User: The target is a DUF6457 domain-containing protein from Corynebacterium: MSDKKNTDAEITSAHAWLEAVSAEFDADPQFIRSLTRELLDLTKHVAHGPSRPAAPLTAFLVGVAAGKKLSGEESTEEAATATREKIDAVEALLTRYQGGAHRTNEEQNS

The starting minibinder is: SNNDEDKAKKLKQLLEIDAISFLIGFAAVKKAKKIAKKKGLSKKDEDKLIDKAIKKALKKVLPLAEKAAEIWDQM

Predicted starting complex, target first:
């Protein structure tokens, strides 16, 4: 029980910050909170794959894609589901790049 | 250990940077679409407005990407 105290406090702190950021952008804080795990995983995969500075740019582009897709009439849950489809598309692209694109990228850079 | 706590704090910062970057992109497009609808813009002019908003928003994300790279270098 005491083992979880530090981790829970840090998770709570991140949620408070994301609530403030969500309010700044007039977004339901549950929207970004429901995507936190997927965004963290995406961050790690992009940073260890194509490029470390690409992770925030990738997250930005997912946000752009979600914004283009969503009319604004969707429930928060529907919006999160649609956004996960965009994240899944990027994860699939990343898998294809890791499977063979590393050689192609190396050849293009040389 | 200190190394584990330090890594956890850096991962939290990286998540925060990505969450902000996501919201910047989402909000930019959402706001541009709202403006286009209010003004009754054609599809062509709506797309131009969205593209302009994305380019402006990207300028806000670039320093976040740079900070994220610095955090990764410390890990």
């Amino acid at each position: 029980m005491s083992d979880k105290k530090n981790t829970d406090a840090e998770i709570t702190s991140a949620h408070a910050w994301l609530e403030a950021v969500s309010a700044e952008f007039d977004a339901d804080p549950q929207f970004i909170r429901s995507l936190t795990r997927e965004l963290l995983d995406l961050t790690k995969h992009v940073a260890h794959g194509p490029s470390r500075p690409a992770a925030p740019l990738t997250a930005f582009l997912v946000g752009v894609a979600a914004g283009k897709k969503l009319s604004g009439e969707e429930s928060t849950e529907e919006a999160a589901t649609a956004t996960r489809e965009k994240i899944d598309a990027v994860e699939a692209l990343l898998t294809r790049y890791q499977g063979g694109a590393h050689r192609t990228n190396e050849e293009q850079n040389s | 250990s200190n190394n584990d706590e330090d890594k956890a704090k850096k991962l939290k910062q990286l998540l925060e940077i990505d969450a902000i970057s996501f919201l910047i992109g989402f909000a930019a497009v959402k706001k541009a679409k709202k403006i286009a609808k209010k003004k009754g813009l054609s599809k062509k002019d709506e797309d131009k407005l969205i593209d302009k908003a994305i380019k402006k928003a990207l300028k806000k994300v670039l320093p976040l990407a740079e900070k994220a790279a610095e955090i990764w270098d410390q890990m």

Where do they meet?

Advisor: The binder's first helix lies along a largely hydrophobic target face that includes W17, F25, F31 and I32. Its second helix covers target P56 and F60 and reaches R52. All structures and binding changes here come from computation, with nothing measured in the lab.

User: Take the binder mutations F to Y at position 22, F to K at 26 and K to F at 33. Both phenylalanines pack against target F31 and G63, among others, and K33 hydrogen-bonds to the target backbone. Is the predicted hold any different?

Advisor: Yes, it weakens. Y22 hydrogen-bonds to target T83, but both rings' contacts with F31 vanish, as do the backbone bonds. Lost hydrophobic burial is a plausible cause, though no single mutation can be blamed.

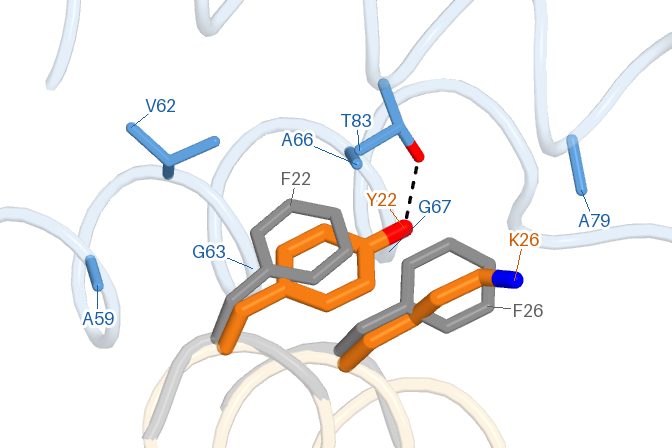
F to Y at 22 and F to K at 26 near target V62, G63 and T83, with old side chains gray, new ones orange and the target blue. These views use one predicted model apiece and draw its polar contacts as dashes; the discussion ignores those that don't recur across predictions.

User: Consider L to E at position 11 and L to V at 62. These leucines only graze the target, at L40, K44 and L57. Is this mutant worth pursuing?

Advisor: Not for predicted binding, which is about unchanged. Neither replacement makes a steady contact, so probably little was at stake.

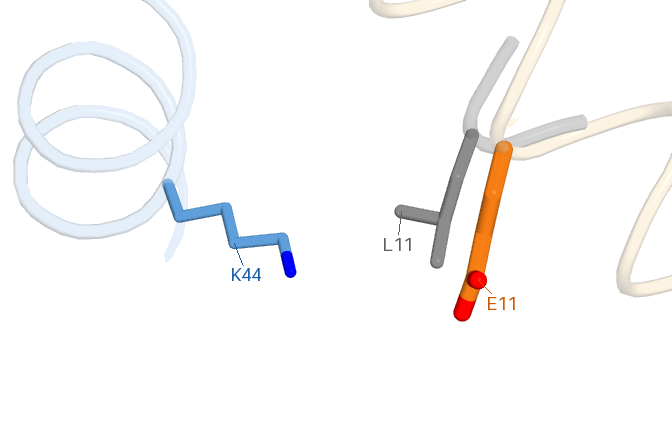
L to E at 11 near target K44.

User: Next is I to V at position 24 and A to I at 27. Both residues touch target F25, and I24 also meets F60. Is the expected effect on affinity positive, negative or null?

Advisor: Essentially null. Both keep their partners, suggesting that this patch tolerates modest changes in hydrophobic size.

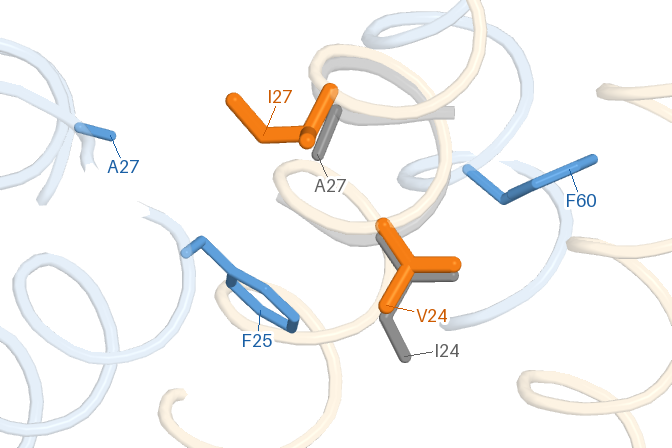
I to V at 24 and A to I at 27 near target F25 and F60.

User: What about K to R at position 12 with W to Y at 72? K12 rests on target S13 and A14, and W72 on A47, H48 and R52. Does the modelled grip change?

Advisor: Yes, it improves, making this the best design so far. R12 forms a salt bridge with target E10, while Y72 keeps the old contacts and adds K44. Either could be responsible.

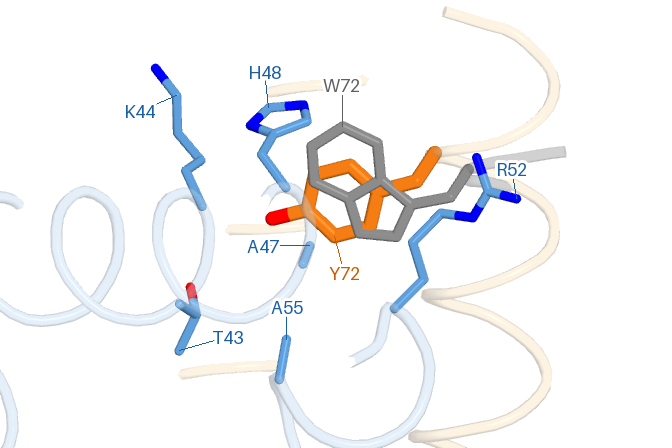
W to Y at 72 near target K44, A47, H48 and R52.

User: Suppose we go from Y back to W at position 72, where the tyrosine touches target K44, A47, H48 and R52. Is that worth pursuing?

Advisor: No, it is predicted to bind worse. The K44 contact disappears, and binder A69 loses target R52. Tyrosine therefore helps in its own right, perhaps because its smaller, more polar ring suits this basic patch.

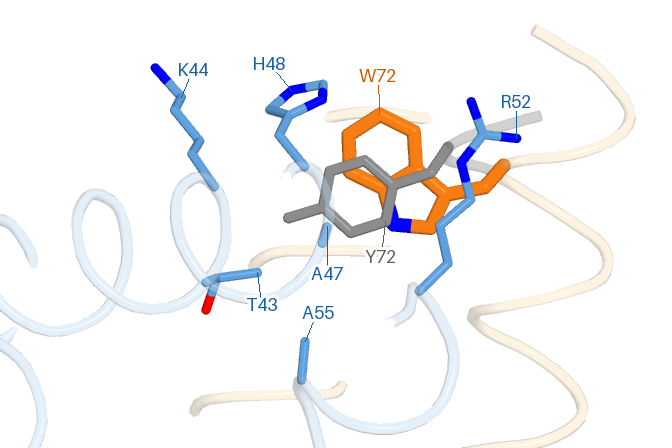
Y to W at 72 near target K44, A47, H48 and R52.

User: Try R to Y at position 12 and A to W at 65. R12 pairs with target E10, and A65 lies against P53, P56 and L57. Which way does predicted affinity move?

Advisor: Down. Y12 hydrogen-bonds to target S13 and W65 to the P53 backbone, but two salt bridges go: the one to E10, and binder D73's to target R52. The new bonds may not repay that loss.

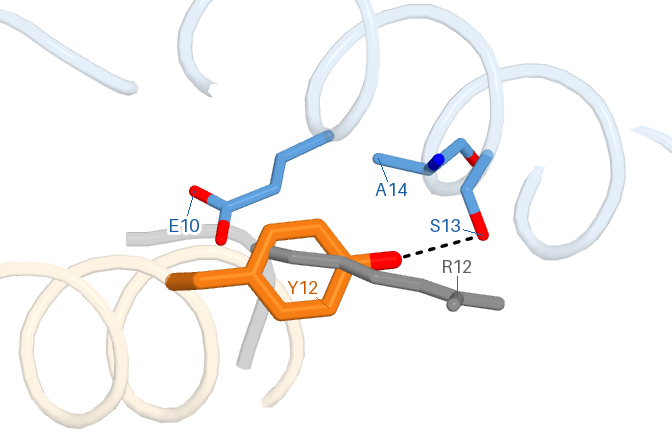
R to Y at 12 near target E10, S13 and A14.

User: Binder D18 hydrogen-bonds to target T43. With D to E at position 18, does the computed hold differ?

Advisor: Yes, it loosens, although E18 keeps that bond and adds target L39 and A59. The contacts don't readily explain this; possibly the longer acid brings charge too near hydrophobic residues.

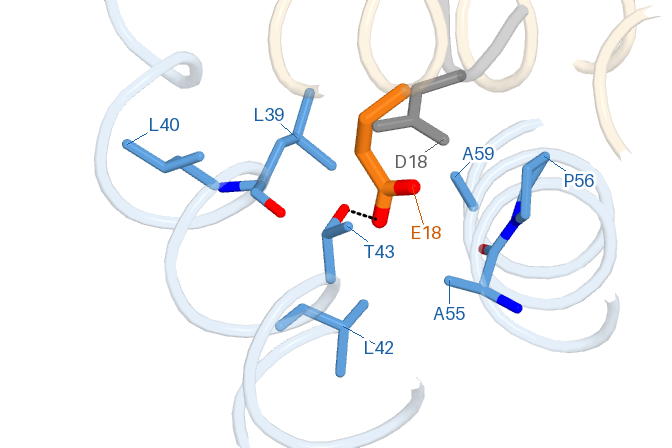
D to E at 18 near target L39, T43 and A59.

User: Is A to G at position 19 worth pursuing? The alanine sits against target L18 and I32.

Advisor: Yes, it is predicted to bind better and becomes the best design so far. Glycine hardly touches either, but binder A8, L11 and L15 gain target T7, I11 and A14, respectively. Removing the methyl may let the helix settle closer.

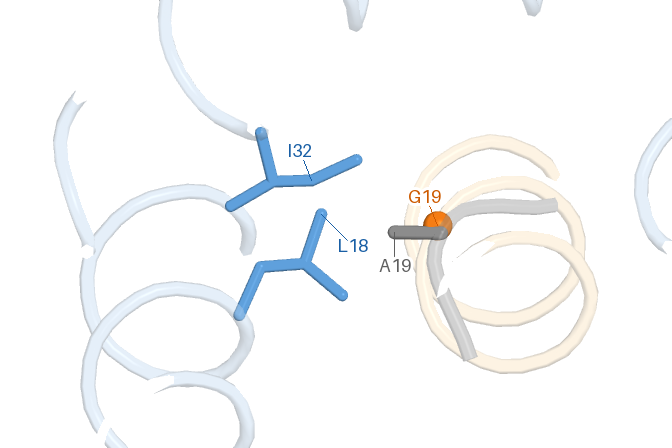
A to G at 19 near target L18 and I32.

User: Now take D to T at position 18, I to E at 20 and E to P at 66. D18 contacts target L40 and T43, I20 touches W17, and E66 has no steady partner. What is the expected effect?

Advisor: Positive, so all three join the best design so far. T18 packs against target L39, E20 hydrogen-bonds to W17, and P66 makes no lasting contact. Shedding charge beside a leucine and giving the tryptophan an acceptor could both help, but their shares are unknown.

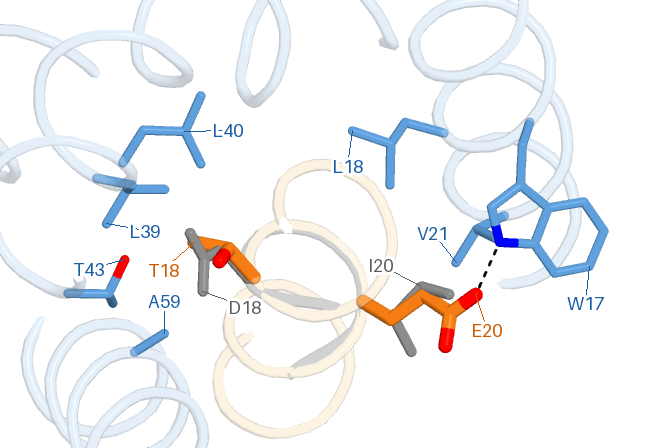
D to T at 18 and I to E at 20 near target W17, L39 and T43.

User: Binder R12 now touches target S13 and A14 while pairing with E10. Does R to W at position 12 alter the predicted hold?

Advisor: Yes, it weakens. W12 meets target I11 and A14 and hydrogen-bonds to the E10 backbone, but cannot form a salt bridge. As with tyrosine, the missing charge is the likely cost.

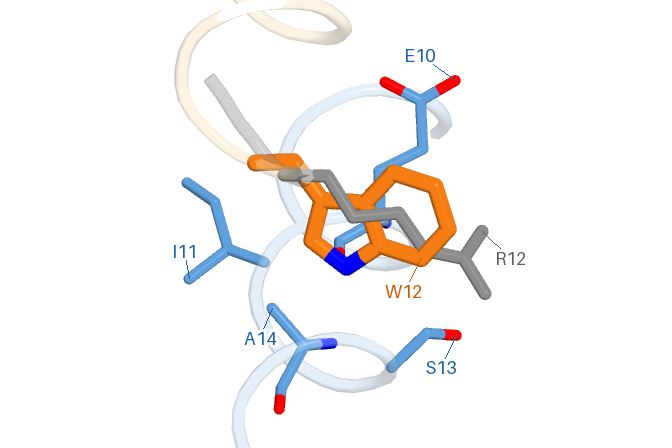
R to W at 12 near target E10, I11 and A14.

User: Is R to K at position 12 with F to Y at 26 worth pursuing? R12 pairs with target E10, and F26 covers F31, G63, A66 and G67.

Advisor: Not for predicted binding, which stays about level. Lysine keeps the salt bridge and tyrosine all four contacts, so the charge and the ring seem to be what matter.

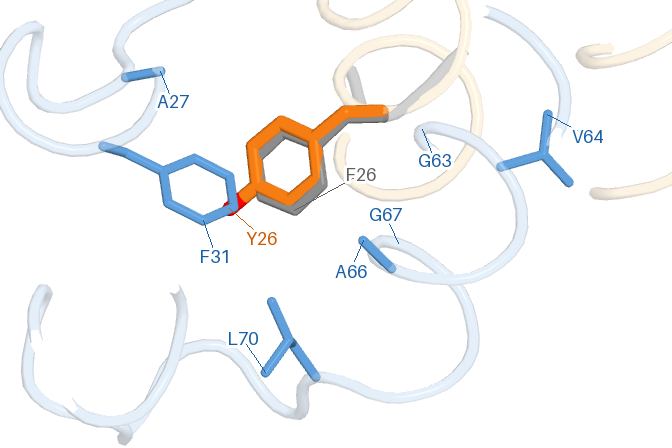
F to Y at 26 near target F31, G63, A66 and G67.

User: Consider L to I at position 14 and L to W at 64, where the leucines just brush target L40 and P56, respectively. How does computed affinity respond?

Advisor: Hardly at all. I14 remains marginal, and W64 packs against P56, probably too peripherally to matter.

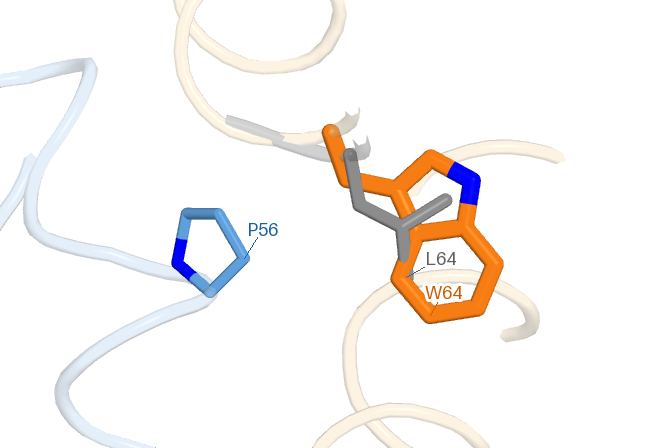
L to W at 64 near target P56.

User: What about E to I at position 5, K to F at 9 and L to I at 64? K9 touches target E10, while E5 and L64 skim N6 and P56. Does the modelled grip change?

Advisor: Not really. I64 reaches P56, but I5 and F9 scarcely meet the target, so they presumably bury little surface.

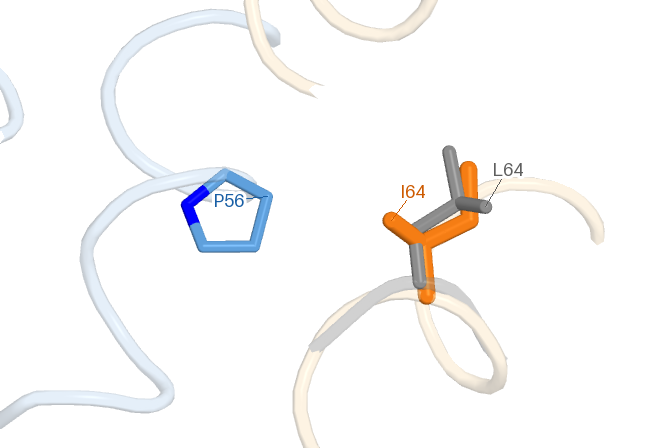
L to I at 64 near target P56.

User: Take K to Q at position 9, L to F at 58 and L to Y at 64. K9 touches target E10, L58 meets F60, and L64 grazes P56. Is this one worth pursuing?

Advisor: Not for binding, which is predicted to be similar. Q9 largely leaves E10, F58 adds target L57, and Y64 rests on P56. Extra bulk along this edge appears tolerated but unrewarded.

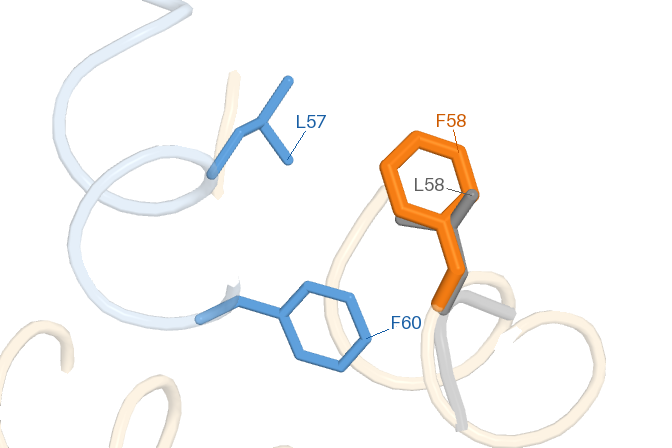
L to F at 58 near target L57 and F60.

User: Binder V29 lies against target V64, G67 and K68. What is the expected effect of V to L at position 29?

Advisor: Null. Leucine touches the same three residues, and apparently either side chain covers them adequately.

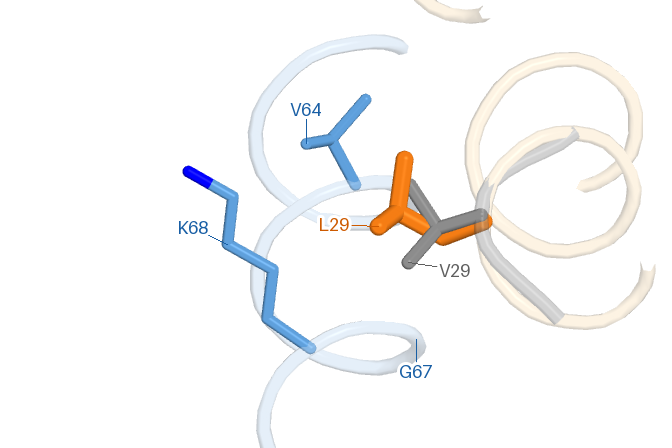
V to L at 29 near target V64, G67 and K68.

User: Try A to N at position 8 and G to L at 19. A8 touches target N6, T7 and E10, while G19 barely reaches L18 and I32. Is the predicted hold different?

Advisor: Yes, it slips. L19 contacts target W17, L18, I32 and T36, but N8 makes little contact and binder R12 loses its salt bridge. Leucine may wedge the helix away, consistent with glycine beating alanine, though N8 could contribute.

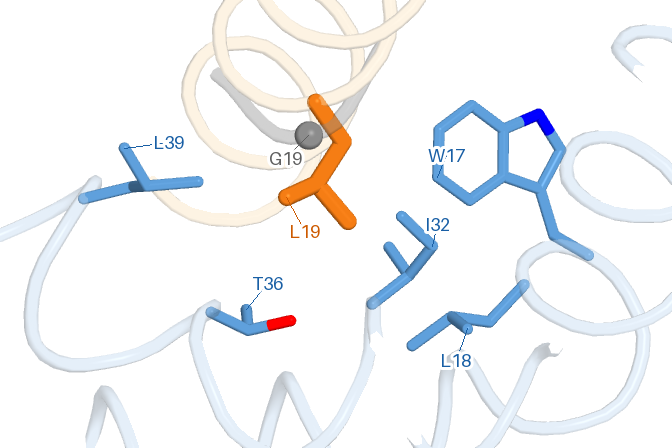
G to L at 19 near target W17, L18, I32 and T36.

User: Consider L to F at position 15, F to N at 26 and A to I at 27. L15's partners include target L18 and L40, F26 covers F31, G63, A66 and G67, and A27 touches F25. Is that worth pursuing?

Advisor: No, predicted binding is worse. F15 trades L18 for target R37, I27 keeps F25, and N26 retains only G63, hydrogen-bonding to its backbone. Losing the ring is a likely culprit, though it is not isolated.

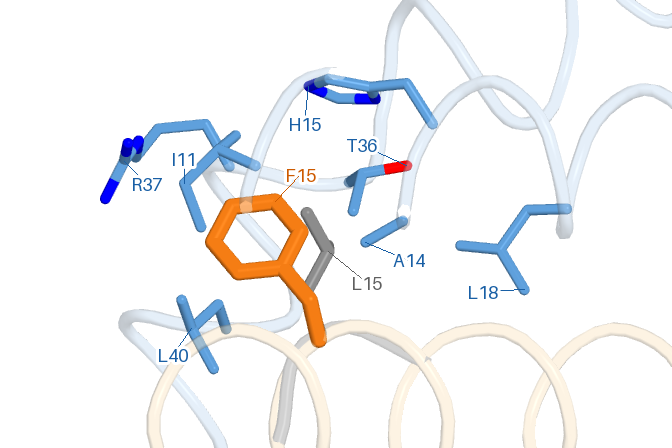
L to F at 15 near target L18, R37 and L40.

User: Take S to V at position 21, F to M at 22 and G to P at 25. S21 touches target P56 and F60, F22 fills a pocket including F31, I32 and L35, and G25 skims F60, G63 and V64. What is the computed effect?

Advisor: Negative. V21 trades P56 for target A59, and P25 presses on the residues glycine skimmed, but M22 loses target I32, L35, G63 and T83. An underfilled pocket or a proline-distorted helix could explain it.

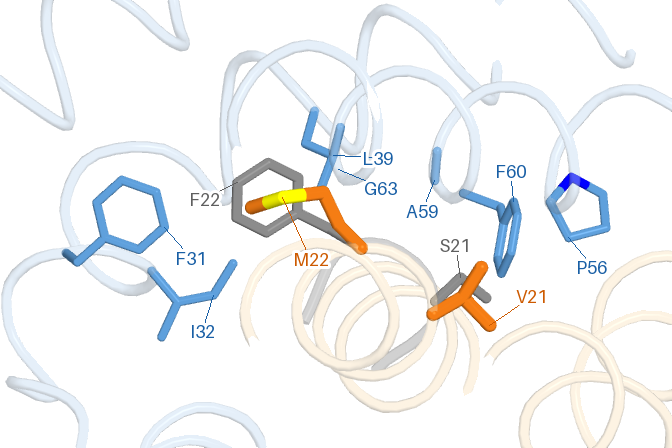
F to M at 22 and S to V at 21 near target F31, I32, A59 and F60.

User: Which design is best overall, and what does this target want?

Advisor: The best carries R12, T18, G19, E20, P66 and Y72. It has a confidently modelled interface and is predicted to bind far better than the start: SNNDEDKAKKLRQLLEITGESFLIGFAAVKKAKKIAKKKGLSKKDEDKLIDKAIKKALKKVLPLAPKAAEIYDQM

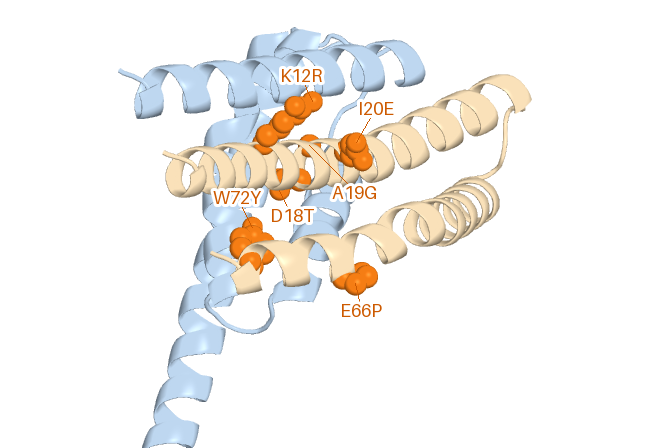
The final complex, with the target pale blue, the binder pale orange and side chains that differ from the start as orange spheres.

The predictions favor a hydrophobic core with phenylalanine at binder position 22 and an aromatic ring at 26, flanked by aliphatic residues at 15, 23, 24 and 29. Around it, they favor a positive charge at 12 for target E10, glycine at 19, and tyrosine over tryptophan at 72. Threonine at 18 and glutamate at 20 are supported only as a set with proline at 66. Binder K33 and D73 supply polar contacts at the edges.

They argue against aromatics at 12, glutamate at 18, and probably bulk at 19 or loss of either core ring. Enlarging binder residues 58 or 64 brings no predicted gain.